# Mutating a minibinder against Endonuclease-8

The target is Endonuclease-8 from Actinomycetes: MRLDAAIGKLRLAAVPEGHSIHRLAARHAELFAGDKVHAASPQGRFAEGAARLAGTVLEGTEAYGKHLLHHYAGELTLHVHLGLYGKFADGPGEPPPPVGQVRLRLTSDLHWLDLRGPTACELLTPPEVAALRERLGPTRCAPTPTRPGRTPGSPAARRRSRRCCWTSPWWPARG

The starting design is a three-helix, 65-residue minibinder: DISEALIEQMIEDALDIYIKAREDPEYEDMSYDEIMEKAAEGWDNEEEKEMFKFIFKTIVRLLSQ

Computed backbone of the complex, before any changes:
């Protein structure tokens, strides 16, 4: 089998980075939301941030363009931008020895998650998250089905931001 | 010294990096040599870095034709 044929298969399955970040956000919430996490920085470059995350509860995740956010209890947001070199790996149970230069390792009783090579890995306060969103601008999102589900009746859920365009999740994030 | 599992991980990483660099306009001004050298920093020692560089160069040579 030719290598260019194998690459062609990968390109057919490829999605824009912003769409891939949506998948990562959903995956990480599936693994950890509602759980206390243990956190470390095996390479050491995020040791202080990992110490602040340790013992906190993951409340939710989101993708904002090419940027991944984890929202933890206590108004801590982990912001990750993978860039060209960044990669997550995850698995069940006890984590293996770190592979390569791991910036952040998250663990729970059931799962582990390693982050290598990100362009950004930092903790943000709510004002800093707001500043990030403003710097990046509005993002596109896939349209929901024509009838939005019953959003729990929160008045704050009605944002009058510019809604995502009708076009597909292929809309590139604008930095 | 370098296990087959580690080599497989290096191949996956190199392919991911190559594809991202090729397809995302954000990176079109970076040379593959610059990308290779920076990516190699993600590995633990000089033997691993050199193995990764060999793998990356091979991918670029084979897939950029």
């Amino acid at each position: 089998m030719r290598l260019d044929a194998a690459i062609g298969k990968l390109r057919l399955a490829a999605v824009p980075e912003g769409h891939s970040i949506h998948r990562l956000a959903a995956r990480h919430a599936e693994l950890f939301a509602g759980d206390k996490v243990h956190a470390a920085s095996p390479q050491g470059r995020f040791a202080e941030g990992a110490a602040r995350l340790a013992g906190t509860v993951l409340e939710g995740t989101e993708a904002y363009g090419k940027h991944l956010l984890h929202h933890y209890a206590g108004e801590l947001t982990l912001h990750v931008h993978l860039g060209l070199y960044g990669k997550f790996a995850d698995g069940p149970g006890e984590p293996p020895p770190p592979v390569g230069q791991v910036r952040l390792r998250l663990t729970s009783d059931l799962h582990w998650l390693d982050l290598r090579g990100p362009t950004a890995c930092e903790l943000l306060t709510p004002p800093e998250v707001a500043a990030l969103r403003e710097r990046l601008g509005p993002t596109r999102c896939a349209p929901t089905p024509t009838r939005p589900g019953r959003t729990p009746g929160s008045p704050a859920a009605r944002r009058r931001s510019r809604r995502c365009c009708w076009t597909s999740p292929w809309w590139p994030a604008r930095g | 010294d370098i296990s087959e599992a580690l080599i497989e991980q290096m191949i996956e990483d190199a392919l991911d990096i190559y594809i991202k660099a090729r397809e995302d306009p954000e990176y079109e001004d970076m040379s593959y040599d610059e990308i290779m050298e920076k990516a190699a920093e993600g590995w633990d020692n000089e033997e691993e870095k050199e193995m990764f560089k060999f793998i990356f160069k091979t991918i670029v040579r084979l897939l950029s034709q």

All structures and binding outcomes are computational predictions, not measurements.

The binder's I17, A21, Y27, I35, K38 and A39 surround the target's L84–Y85 loop. On helix 1, D13 and D16 form salt bridges with target K87, and D13 also pairs with target R116. Binder residues 42–44 meet target G100 and Q101, while L15, L62 and L63 lie against the target helix bearing L3 and I7. Mutations always refer to the binder, and each mutant is built on and compared with the best design so far.

## The Q101 loop and the target helix

W43F with L62Y is predicted to be strongly deleterious. The smaller ring at 43 moves from target G100 to Y85, and Y62 gives up leucine's packing on target L3. The binder shifts, and G42 and D44 lose their hydrogen bonds to target Q101, which new contacts with target V99 and R116 apparently cannot offset.

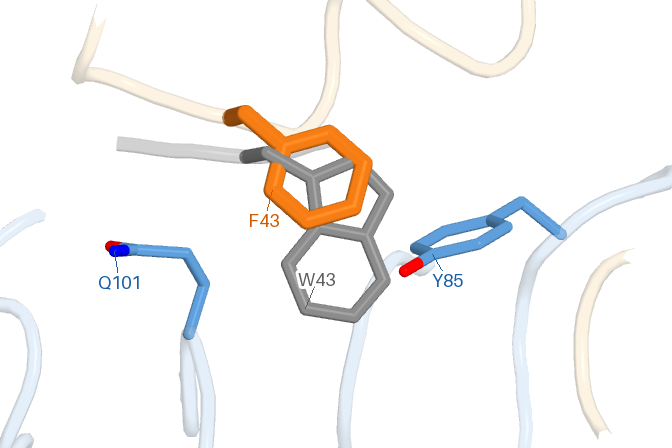
W43F near target Y85 and Q101, with the old side chain gray, the new one orange and target residues blue. Throughout, dashed lines are the polar contacts of just the one model drawn; only those that persist from model to model count as bonds in the text.

The mutant carrying E34A, D44E and L63K underperforms in silico. Position 34 stays peripheral, but in a shifted pose the longer E44 loses both the packing on target G100 and the hydrogen bond to Q101. Charged K63 leaves the hydrophobic target residues L3 and I7. Either loss could matter.

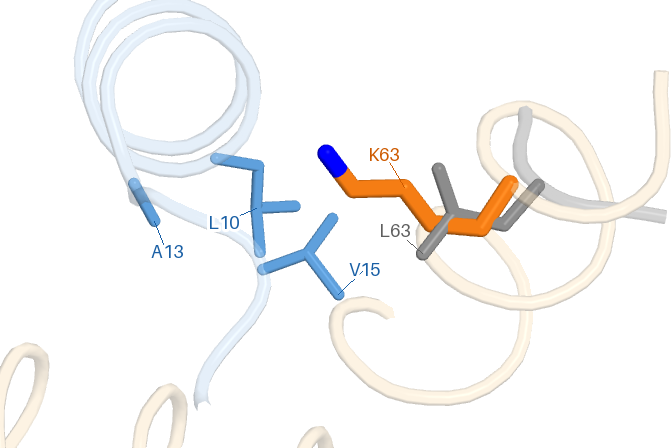
L63K with target L10, A13 and V15, the old binder overlaid on the new pose.

## Around L84, Y85 and K87

Combining I17V and I35L is predicted to make binding much worse. V17 still contacts target L84 and Y85, and L35 still contacts L84. However, binder K38 moves from Y85 to L84, and both hydrogen bonds to target Q101 disappear. Small changes in aliphatic shape may therefore disturb the fit further along helix 2.

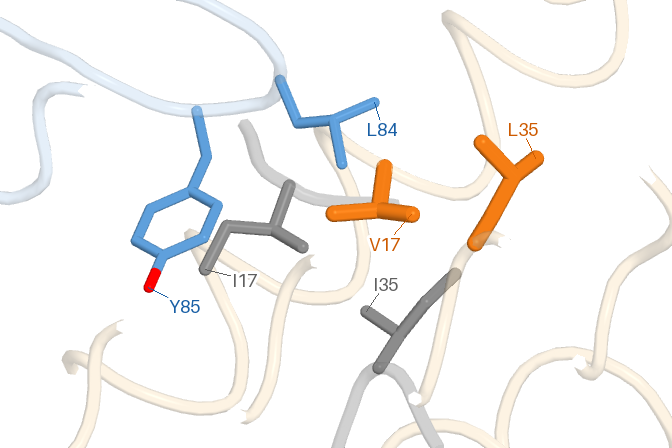
I17V and I35L beside target L84 and Y85.

D13E, I19Y and E41Q together are predicted to be deleterious. E13 keeps the salt bridge to target R116 but loses the one to K87. Y19 trades hydrophobic packing on target L10 for a hydrogen bond to R11, while position 41 remains marginal. The pose shifts, bringing binder I11 onto the target helix without a net benefit.

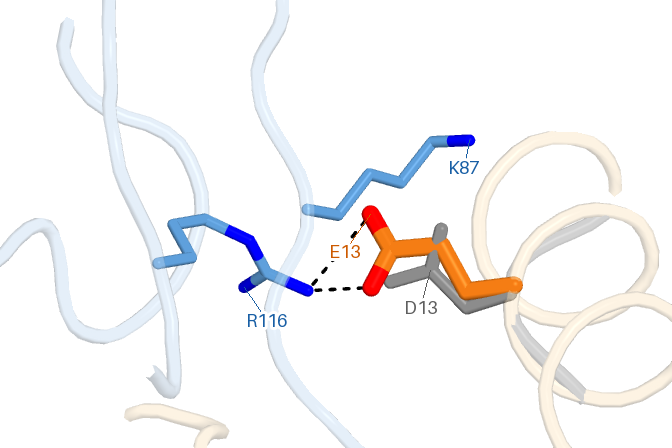
D13E with target K87 and R116, the old binder overlaid on the new pose.

A39G with D44N outperforms the starting design in silico and is carried forward. Glycine gives up most of alanine's contact with target Y85. Asparagine, similar in size to aspartate but uncharged, preserves the packing on target G100 and the hydrogen bond to Q101. The gain may come from a shift that seats binder I11 against target L3, I7 and L10, although a similar contact did not rescue the previous mutant.

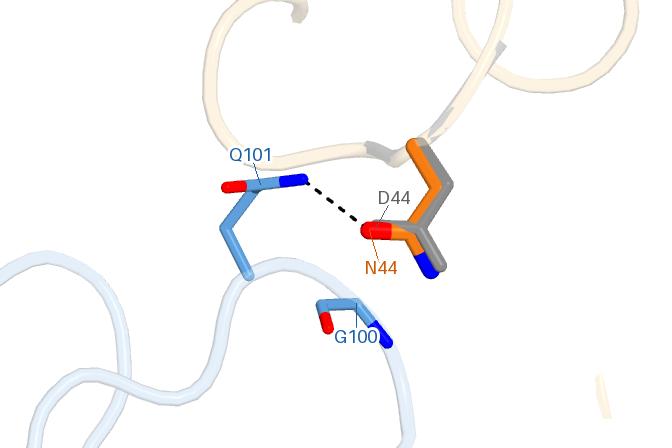
D44N with target G100 and Q101, the old binder overlaid on the new pose.

## Along the target helix and K87

The pair E8M and T58E is predicted to be neutral. M8 gains packing on target A6, whereas E58 keeps target L3 but loses I7, as does binder L62. These hydrophobic gains and losses may cancel.

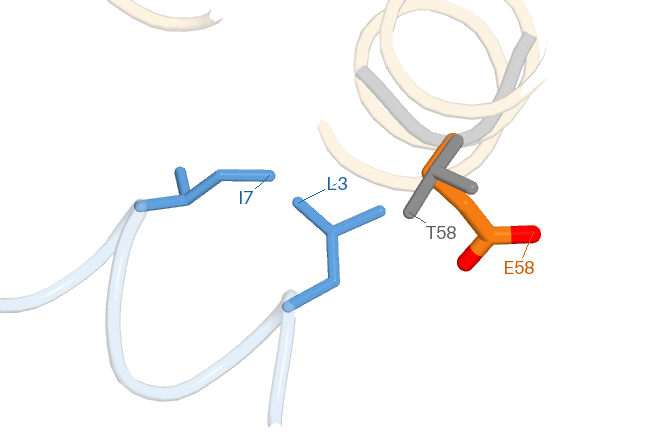
T58E beside target L3 and I7.

When T58E accompanies L6V and E12S instead, the mutant is predicted to bind worse. E58 again loses target I7, and V6 drops a faint contact with target V99. S12 replaces glutamate's packing and salt bridge to target K87 with a hydrogen bond. Losing that charge pair is a plausible cost, though it is not tested alone.

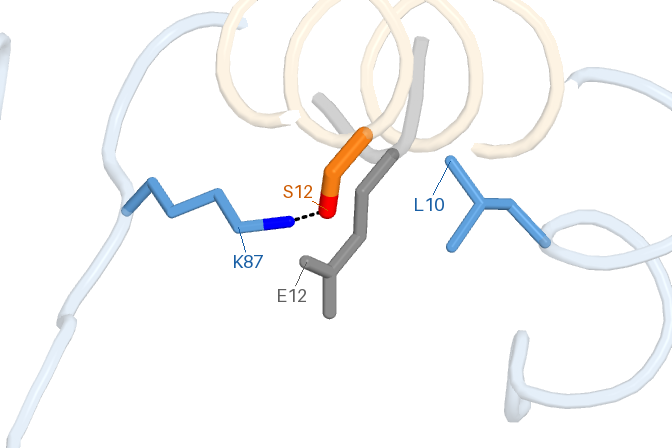
E12S near target L10 and K87.

## The rim of the L84–Y85 loop

K20F, A21L and G39W in combination underperform by a wide margin in silico. No reliable pose emerges, so the new contacts are unknown. Previously, K20 hydrogen-bonded to the backbone of target G83, and both K20 and A21 rested on target L84. Phenylalanine cannot donate that bond, and extra bulk at 21 and 39 may crowd the loop.

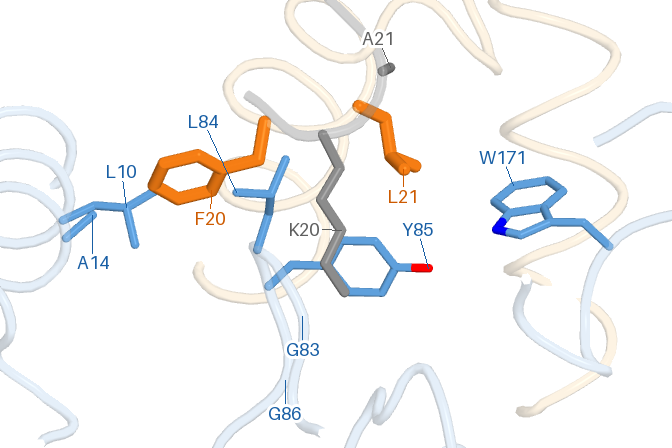
K20F and A21L among target residues including G83, L84, Y85 and G86.

For I35R with E41D, the prediction is strongly deleterious. Here too the binder cannot be placed with confidence. I35 had packed against target L84 and Y85, whereas E41 only grazed target Q101. A charged arginine in that hydrophobic contact is the likelier cause.

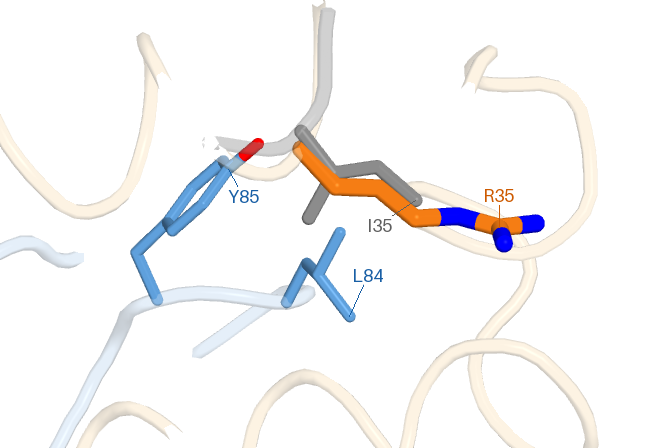
I35R with target L84 and Y85, the mutant overlaid on the earlier design's pose.

## Helix 1 and the Y85 face of helix 2

The mutant with I11V, M30F and E34W is predicted to bind far worse. I11 had covered target L3, A6, I7 and L10, but the shorter valine just brushes A6. Neither new aromatic ring finds substantial target contact. The pose shifts and binder A21 leaves target L84, so the added bulk may contribute alongside the lost packing.

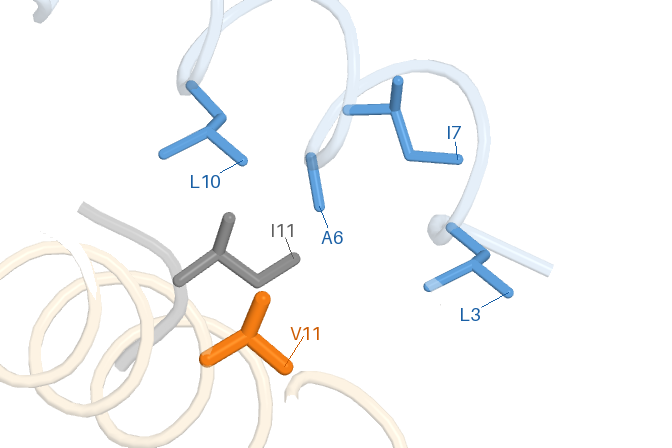
I11V facing target L3, A6, I7 and L10.

M30L, K38Q and G42L are jointly predicted to be beneficial, and this mutant becomes the best design so far. L30 remains peripheral. Q38 keeps its packing on target Y85 and adds a hydrogen bond to it. L42 retains the backbone hydrogen bond to target Q101 while adding a hydrophobic side chain against Y85 and R116, and binder W43 also reaches R116. These gains appear to outweigh several losses, including binder I35's backbone hydrogen bond to Y85.

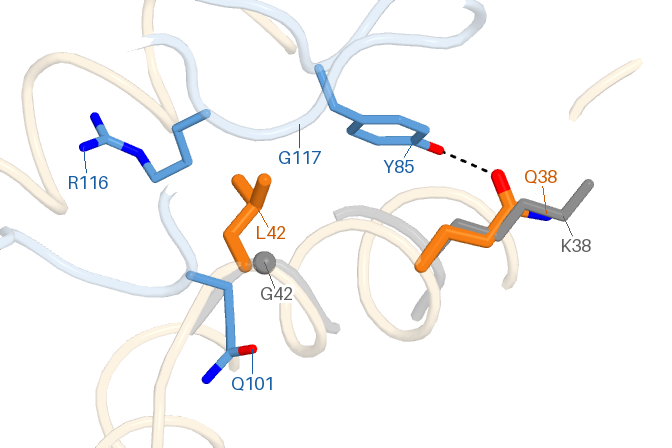
G42L and K38Q with target Y85, Q101, R116 and G117.

I11M with E34Y makes no appreciable difference in silico, and neither is kept. Methionine reproduces isoleucine's packing on target L3 and A6, and Y34 hardly reaches target Y85. The hydrogen bond to Y85 passes from binder Q38 to the backbone of I35, perhaps an even exchange.

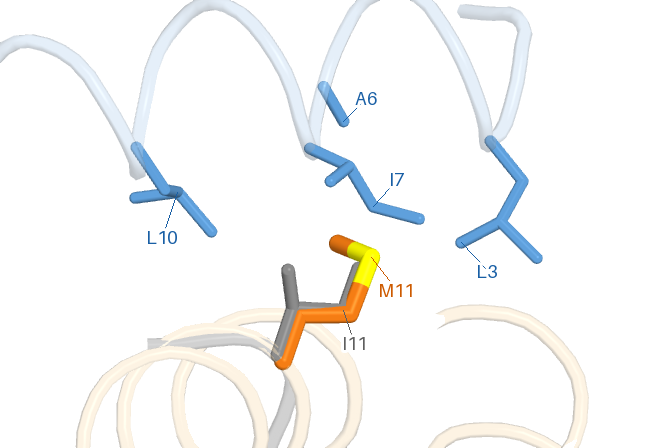
I11M facing target L3, A6, I7 and L10.

## Across the target helix and the central loops

Introducing E8R and L62F is predicted to be neutral. Both positions had only faint target contacts and gain nothing substantial. The pose shifts, and binder I11 and T58 lose packing on the target helix. The contacts do not explain why this goes unpenalized.

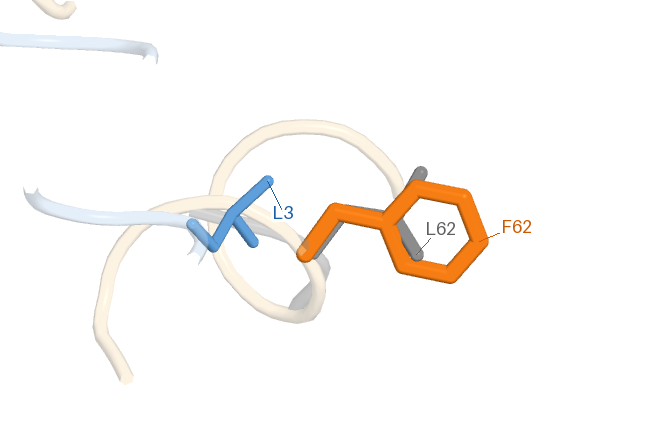
L62F near target L3, the old binder overlaid on the new pose.

A mutant bearing I17F, E26S and F54M underperforms in silico. F17 keeps target Y85 but loses L84, suggesting that a rigid ring suits this spot less well than isoleucine. S26 drops faint contacts with target K66 and H81, and M54 loses phenylalanine's packing on target L3. In the shifted pose, binder E12 also loses its salt bridge to target K87.

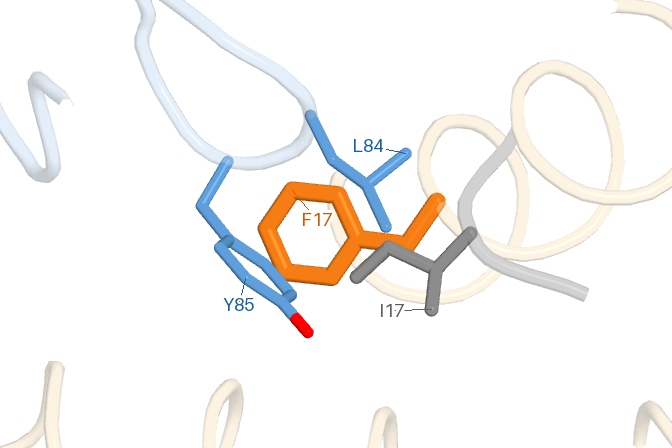
I17F beside target L84 and Y85.

With Q38K and L42F, binding is predicted to be worse. Restoring lysine removes the hydrogen bond to target Y85. F42 keeps leucine's contacts and adds target G117, but binder W43 moves from target R116 to V99. The lost bond or the larger ring could be responsible.

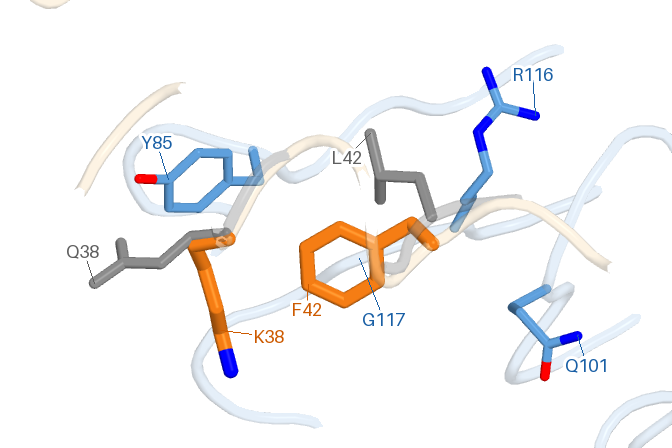
L42F and Q38K with target Y85, Q101, R116 and G117, the old binder overlaid on the new pose.

D13R, K20E and L42M are together predicted to be strongly deleterious. The complex has no dependable pose. R13 puts a positive charge where aspartate met target K87 and R116, inviting repulsion, and E20 cannot replace lysine as a hydrogen-bond donor to target G83. Both charge reversals seem more disruptive than the conservative change at 42.

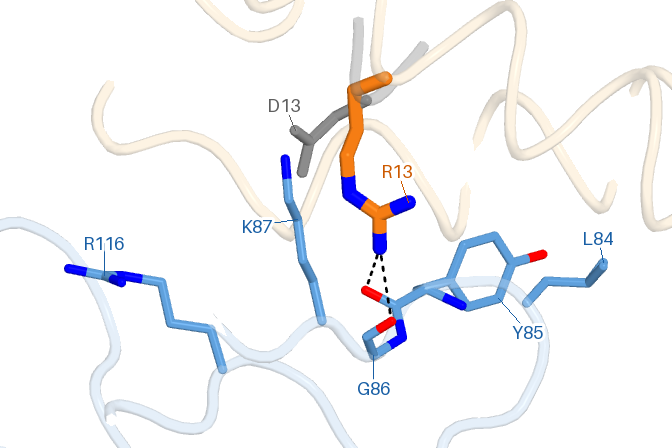
D13R near target L84, Y85, G86, K87 and R116.

## What the target favors

The best design overall carries M30L, K38Q, A39G, G42L and D44N. It is predicted to bind far better than the start, with a confidently modelled interface.

Its sequence is: DISEALIEQMIEDALDIYIKAREDPEYEDLSYDEIMEQGAELWNNEEEKEMFKFIFKTIVRLLSQ

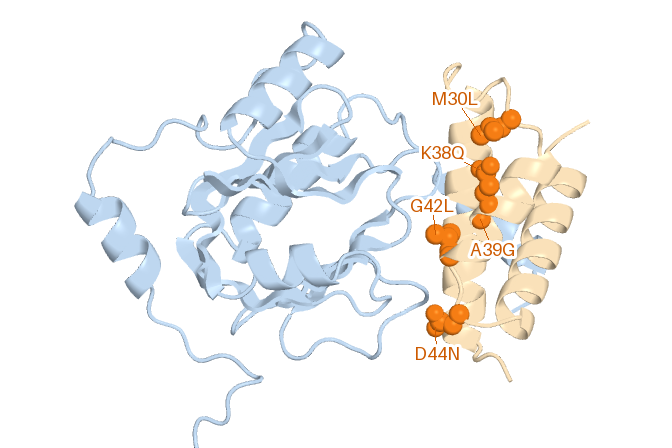
The final complex, with the target pale blue, the binder pale orange and side chains that differ from the start as orange spheres.

Because mutations were made in groups, preferences at single positions are inferences. The predictions favor a close fit around target L84 and Y85, with binder isoleucines at 17 and 35, small residues at 21 and 39, Y27 against L84, a hydrogen-bonding glutamine at 38 and leucine at 42. They also favor acidic binder residues at 12, 13 and 16 facing target K87 and R116, and a donor such as K20 for the target G83 backbone. Binder W43 and a short polar residue at 44 suit target G100 and Q101. Hydrophobic residues at binder positions 11, 15, 54, 55 and 59 cover the target helix, with isoleucine or methionine acceptable at 11.

The predictions argue against reversing charges at binder positions 13 and 20, placing a charge at 35, crowding the target's L84–Y85 loop, or breaking the hydrogen bonds to target Q101.